Design review of a minibinder against an archaeal ferredoxin subunit

The target was the non-heme iron oxygenase ferredoxin subunit from unclassified Nitrososphaerota, or possibly one domain of it: MRGVAEWTRACGTGEAAEGSPTAVTCAGRRMVILREGDRVYAADAACTHADADLSGGFVAPGAGPGGEPGIRCPLHLSVFELGRGVPLNPPAERPVAVYPAKIDGDSVYVEA

The starting design was a 63-residue minibinder: QSAKEIRAEKILKSFEKQVKETLETLDKRPNAGNKKKKEEFIKTFPERLEYIEKEVEEILAEQ

Predicted complex (target, then binder):
Amino acid sequence: MRGVAEWTRACGTGEAAEGSPTAVTCAGRRMVILREGDRVYAADAACTHADADLSGGFVAPGAGPGGEPGIRCPLHLSVFELGRGVPLNPPAERPVAVYPAKIDGDSVYVEA
Amino acid sequence: QSAKEIRAEKILKSFEKQVKETLETLDKRPNAGNKKKKEEFIKTFPERLEYIEKEVEEILAEQ
Repeated sequence: MRGVAEWTRACGTGEAAEGSPTAVTCAGRRMVILREGDRVYAADAACTHADADLSGGFVAPGAGPGGEPGIRCPLHLSVFELGRGVPLNPPAERPVAVYPAKIDGDSVYVEA
Repeated sequence: QSAKEIRAEKILKSFEKQVKETLETLDKRPNAGNKKKKEEFIKTFPERLEYIEKEVEEILAEQ
């Protein structure tokens, strides 16, 4: 079956702390979840520059062009905005993959 | 100023800016989670500084 993106349960809603990246394994991939109110964002956990774990990073509120938050890498502090995964400052130069995510009841789902 | 010197300078300036912005963000919302993250950020800052300095040194040593 050709690469079917599916909504996969990533974690419980209560496990996704407000304003703090949360590590999950979803669809066999290491990801981070970032919750801001009723919105959740999902991205690959590995920073594209040095493979640092973004789950140890820091929220950058309003970093993205549509008001999306970003995650600041814990190692070199490049910010990845979570609308498209684009790094906003060096040394990172390549985007991280981002995935559609939603809260549905007691769970966070990611379309991967 | 050479291309690699320009790149190294951008990395250093960005790092300084991002340290300030990280601390300001954590200070604006001093809830329990952000207080813990600030303490960890300060505790691990020397490792982070060492990484950035090594990155810059490697850039400047390139041919």

Nothing was measured experimentally; all structures and effects on binding were computed predictions.

The site comprised target strand residues F58, R72 and L77 and nearby loops. Binder helix 1 ran past target P90, N89 and R72, helix 2 lay along H49, L75 and H76, and both reached F58 and L77. Each step modified the current lead, initially the starting design, and all substitutions were in the binder.

The first step, S14P+I52V, made the modelled interface deteriorate sharply. In helix 1, S14 had hydrogen-bonded to target N89 and the P90 backbone; proline could do neither and may have distorted the helix. In helix 2, the shorter valine lost target H76. Binder I11 and F15 also lost their packing, and the pair was dropped.

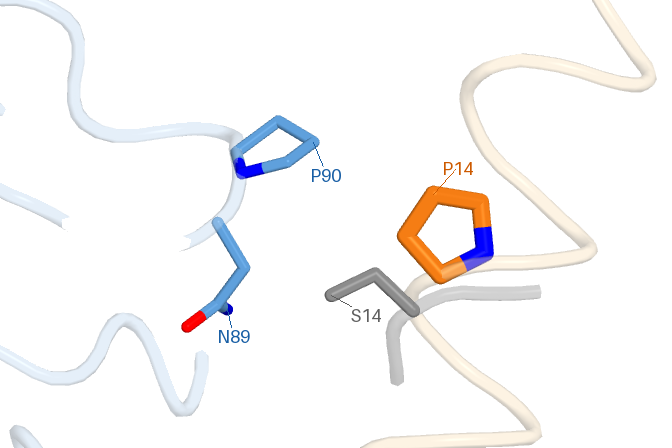
S14P beside target N89 and P90, with the old side chain gray, the new one orange and target residues blue. Dashes in these pictures mark polar contacts in a single prediction; the text goes by what most predictions agree on, which may be fewer bonds.

With R7Y+K13S, the modelled interface stayed about the same. Neither helix 1 position had engaged the target steadily. Tyrosine now met target P90 and hydrogen-bonded to E93, while serine stayed uninvolved. Binder K10 and V19 gained contacts, but I11 lost target P91, perhaps offsetting the gains. The current lead was retained.

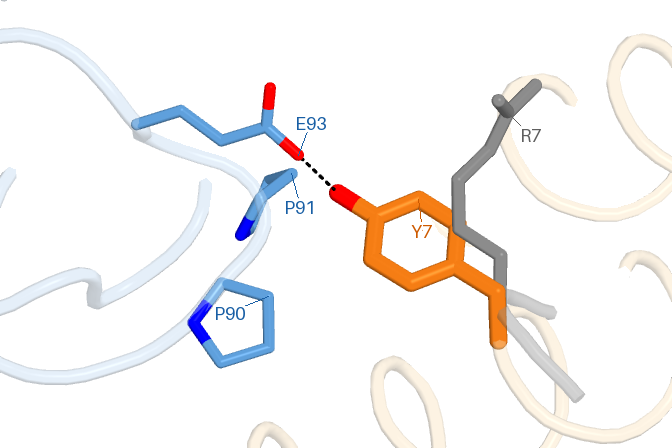
R7Y with target P90, P91 and E93.

Next came S14H+E55M, and the modelled interface deteriorated. Histidine rested against target N89 and P90 without serine's hydrogen bonds. In helix 2, methionine exchanged glutamate's hydrogen bond to target H49 for contact with P91. Packing apparently did not compensate for the lost polar interactions, and neither substitution was kept.

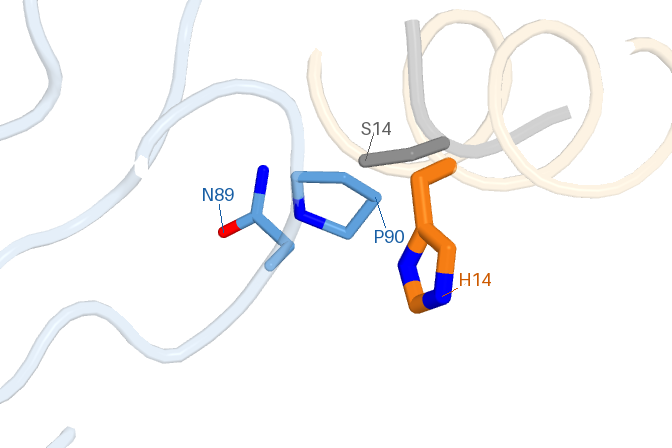
S14H with target N89 and P90.

S14F+Q18V caused a large deterioration and was discarded. Q18, in helix 1, had hydrogen-bonded to target R72 while lying against L77 and N89. The variant could not be placed reliably, so its contacts were unknown, but neither nonpolar replacement could supply the original side-chain hydrogen bonds.

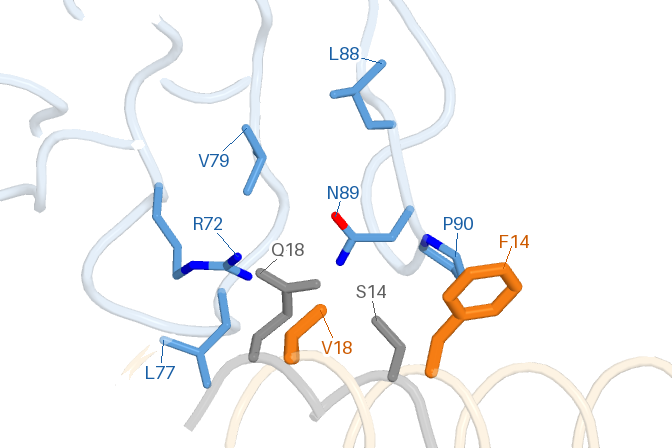
Q18V and S14F with target R72, L77, N89 and P90.

Under V19I+E21D, the modelled interface deteriorated, so the current lead stood. Both positions lay in helix 1. Residue 19 only grazed target L77 in either form, whereas E21 had formed a salt bridge with target R72. Aspartate kept the charge but scarcely reached the arginine, a possible contributor to the decline.

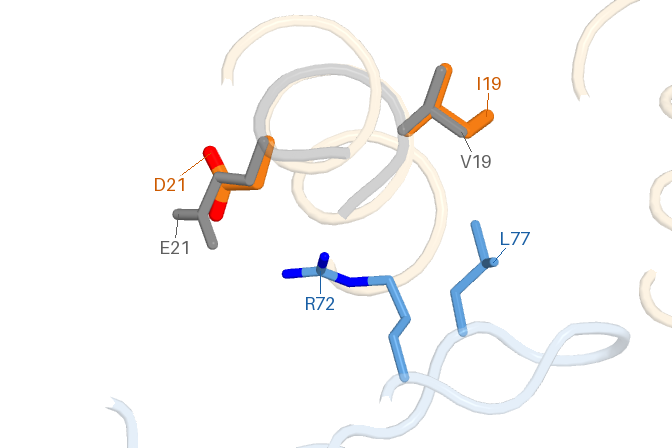
E21D and V19I with target R72 and L77.

The step Y51K+E55Y left the modelled interface essentially level and was not adopted. In helix 2, lysine gave up most of Y51's contact with target L75 and H76, and binder R48 lost L75. The new Y55 preserved the hydrogen bond to target H49 and added packing against H49 and P91, plausibly balancing those losses.

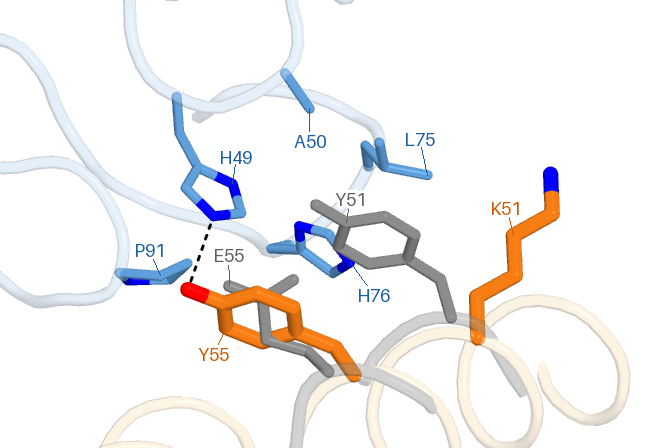
E55Y and Y51K with target H49, A50, L75, H76 and P91.

I52T+E55K made the modelled interface deteriorate and was set aside. Threonine lost isoleucine's contact with target H76, and lysine, unable to accept a hydrogen bond as glutamate can, lost H49. Although binder R48 gained a bond to the target L75 backbone, I11, S14 and F15 all lost contacts, suggesting that the binder had shifted.

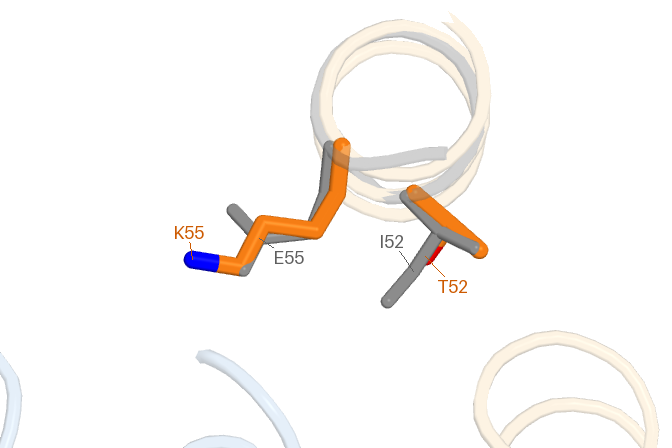
E55K and I52T, with the old binder laid onto the new pose and no target residue near enough to draw.

After F41L+E55P, the modelled interface deteriorated severely, and the pair was rejected. No dependable binding arrangement emerged. F41 had spanned target F58 and L77 from helix 2, and leucine offered less surface. Proline removed the group that bonded to target H49 and may have disrupted the same helix.

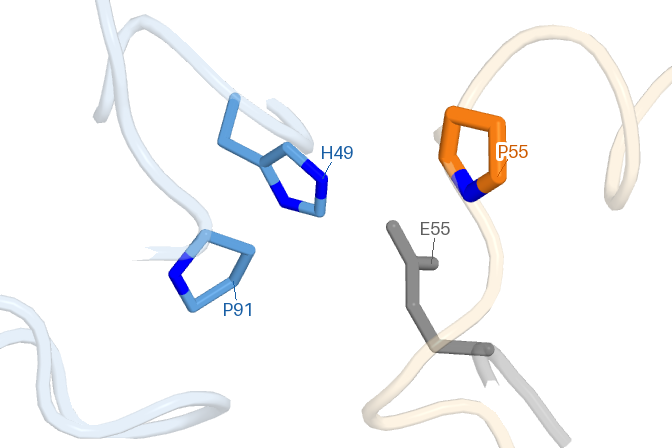
E55P with target H49 and P91, the variant laid onto the earlier design's pose.

With E21L+K28A, the modelled interface improved, and the variant became the current lead. Leucine gave up the salt bridge and merely brushed target R72, position 28 in helix 1 had no stable contact before or after, and binder Y51 lost target H76. These contacts did not explain the gain. Both new residues favor helices, which may have helped; the salt bridge was evidently dispensable here.

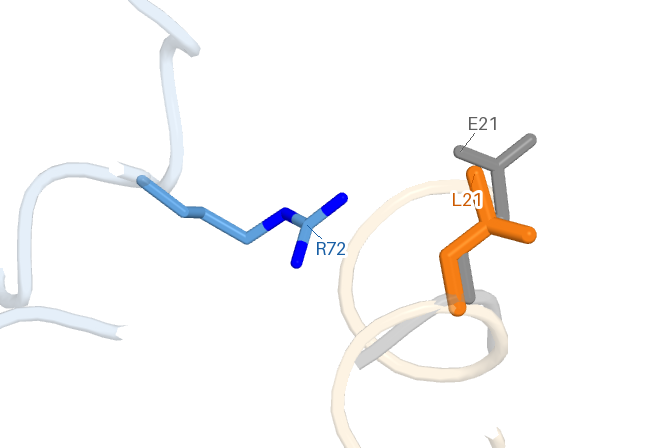
E21L with target R72.

Q18T+K37M brought a steep deterioration and was not kept. Q18 had hydrogen-bonded to target R72, and K37, in helix 2, to target S20 and the G57 backbone. The variant's placement was uncertain. Threonine's short reach and methionine's lack of an amino group were both plausible causes.

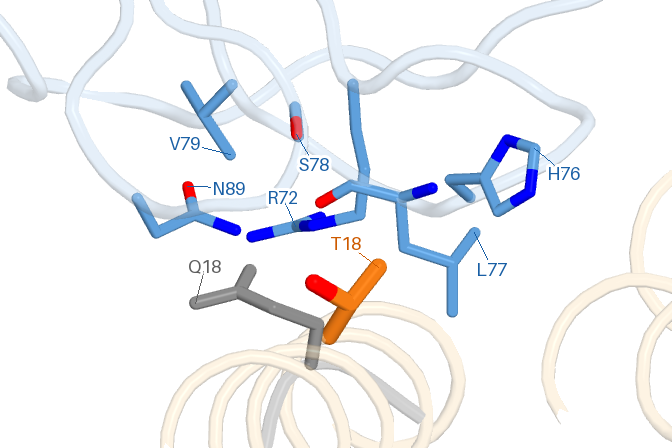
Q18T with target R72, L77 and N89, the variant laid onto the earlier design's pose.

On introducing I11K+F15R, the modelled interface deteriorated greatly, leaving the current lead in place. These helix 1 residues had covered nonpolar target surface, I11 at P90 and P91 and F15 at L77. No trustworthy complex was predicted, probably because burying charges against proline and leucine is costly.

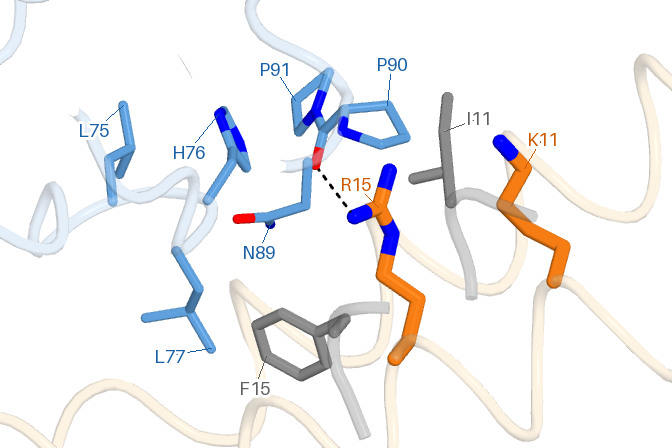
F15R and I11K with target H76, L77, P90 and P91.

K10S+R48Q improved the modelled interface and was carried forward. Position 10, in helix 1, only skimmed target P90 either way. In helix 2, R48 had bonded to the target P74 backbone and lain against L75 and L77; glutamine kept L75 and both touched and hydrogen-bonded to H76. Binder F15 gained target H76, and Y51 gained H49 and A50, although binder I11, T25 and K37 lost contacts. The shorter, neutral residue 48 may have let the binder settle around the histidines.

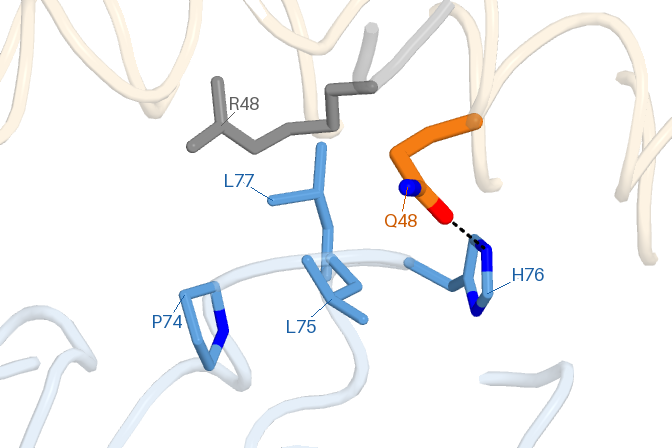
R48Q with target P74, L75, H76 and L77.

The next step, T25Y+Q48M, produced a large deterioration and was discarded. Tyrosine reached target P61 from helix 1, where threonine had no lasting contact. Methionine lay against target L75 and L77 but lost H76, hydrogen bond included. Binder F15 and E55 also lost packing against target H76 and H49, respectively, suggesting that a polar group at 48 helped organize this region.

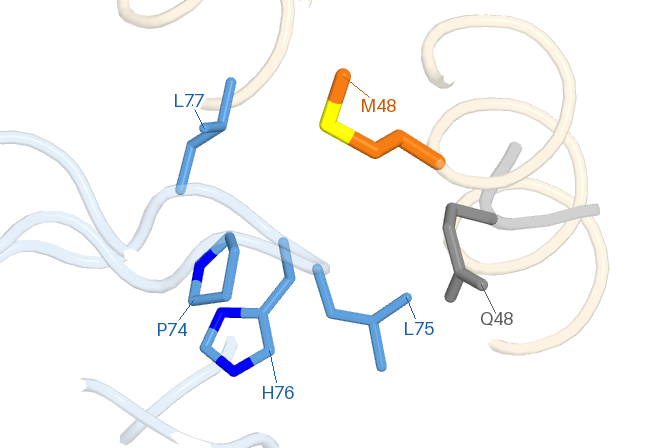
Q48M with target P74, L75, H76 and L77.

Q18N+L21R made no appreciable difference to the modelled interface, and the current lead remained. Asparagine kept the hydrogen bond to target R72 and contact with L77, but leaned on R72 in place of N89. The new arginine put a positive charge near target R72, a potential repulsion that seemed tolerated in this pairing.

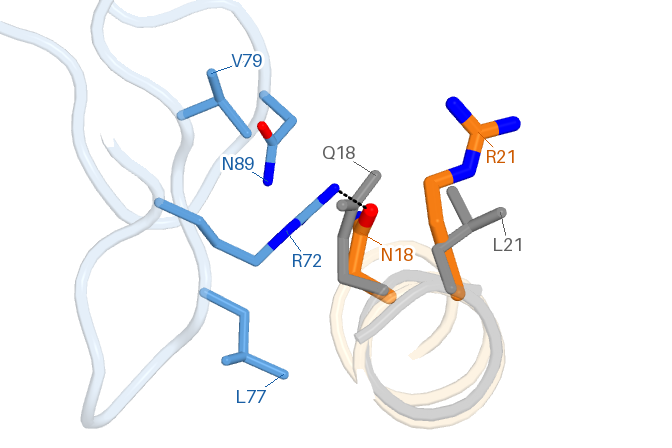
Q18N and L21R with target R72, L77, V79 and N89.

With T25N+Q48R, the modelled interface deteriorated sharply, and neither was kept. Asparagine made only glancing contacts around target P61 and R72. Arginine returned to the target P74 backbone and abandoned H76. Despite gains at binder I11 and Y51, F15 and E55 again lost their histidine packing. This pointed toward position 48, though an effect of T25N could not be excluded.

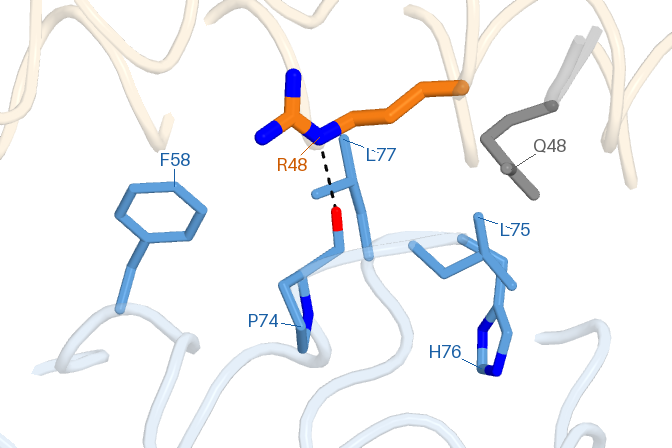
Q48R with target F58, P74, L75, H76 and L77.

E39A+Q48N followed, and the modelled interface improved, giving a new current lead. Position 39 in helix 2 had no steady partner in either form. Asparagine stayed against target L75 and H76 but moved the hydrogen bond from H76 to the L75 backbone. The shorter amide may have fitted this loop more closely, while alanine may have supported the helix.

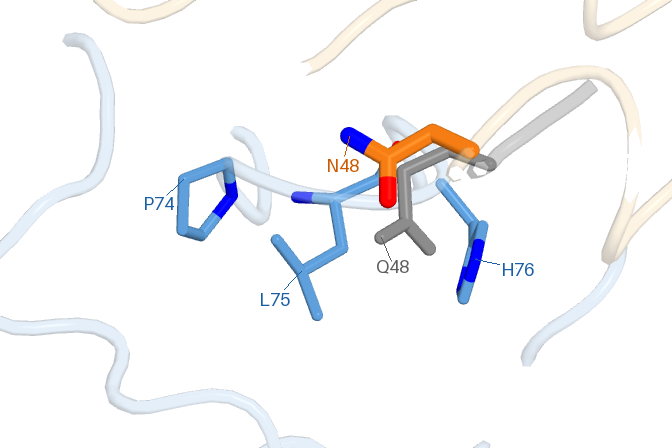
Q48N with target P74, L75 and H76.

Under Q18N+I52V, the modelled interface deteriorated, and the pair was dropped. Asparagine again held target R72 and L77 but lost N89, valine still reached H76, and binder R7 gained contacts with target P91 and E93. The contacts gave no clear explanation. Since Q18N had been tolerated alongside L21R, reduced bulk at 52 was a tentative suspect.

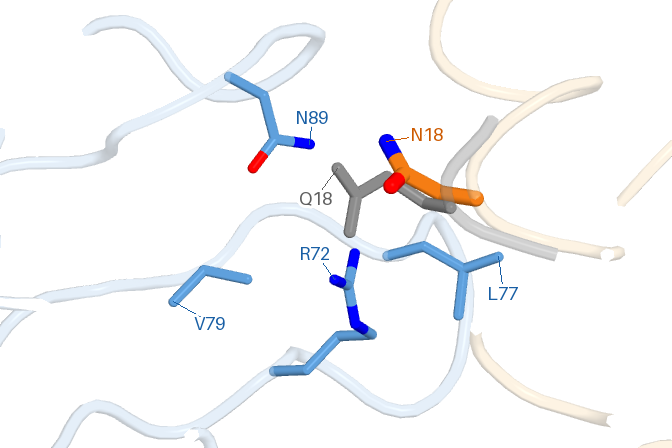
Q18N with target R72, L77, V79 and N89.

F15L+F41L led the modelled interface to deteriorate and was not adopted. F15 had covered target H76 and L77, and F41 target F58 and L77; the leucines made only faint contacts. Binder T22 gained a hydrogen bond to target R72, apparently too little to replace the broad aromatic surfaces.

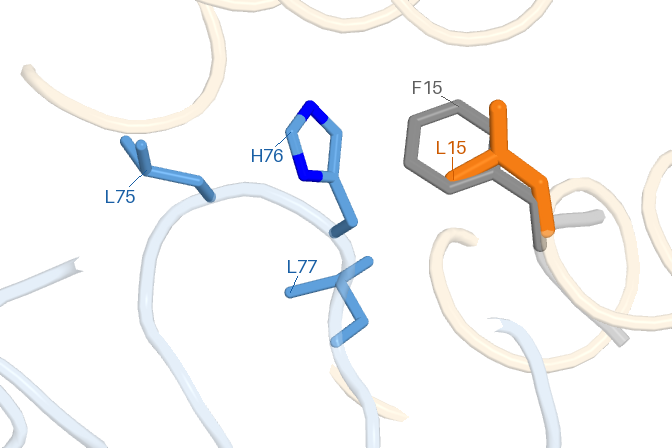
F15L with target L75, H76 and L77.

The best design overall carried K10S+E21L+K28A+E39A+R48N, and its confidently modelled interface was greatly improved over the start: QSAKEIRAESILKSFEKQVKLTLETLDARPNAGNKKKKAEFIKTFPENLEYIEKEVEEILAEQ

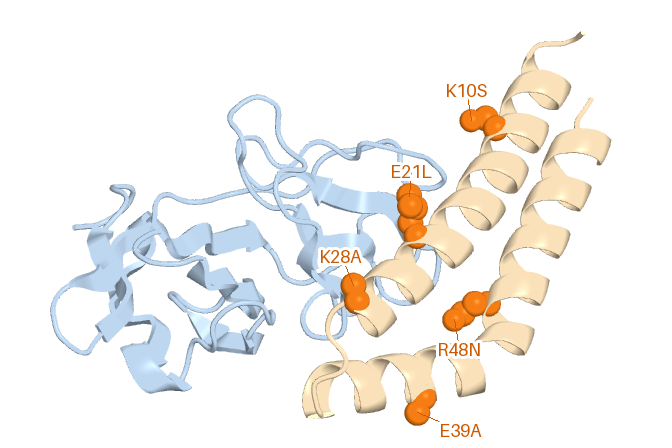
The whole final complex, with the target pale blue, the binder pale orange and side chains that differ from the start as orange spheres.

For this target, the predictions favored a nonpolar center, with binder F15 and F41 covering target L77, H76 and F58, flanked by binder I11 at target P91 and I52 at H76. Around it they favored hydrogen bonds from binder to target: S14 to N89 and the P90 backbone, Q18 to R72, K37 to the G57 backbone, and E55, or possibly tyrosine, to H49. At binder position 48, they preferred a neutral amide, especially asparagine, against target L75 and H76. Position 21 did not need a salt bridge.

The predictions disfavored variants with proline in the helices, charges at 11 and 15, smaller residues at 15, 41 or 52, arginine or methionine at 48, or lost hydrogen bonding at 14, 18, 37 or 55. Because every step paired substitutions, these preferences for individual residues remained inferences.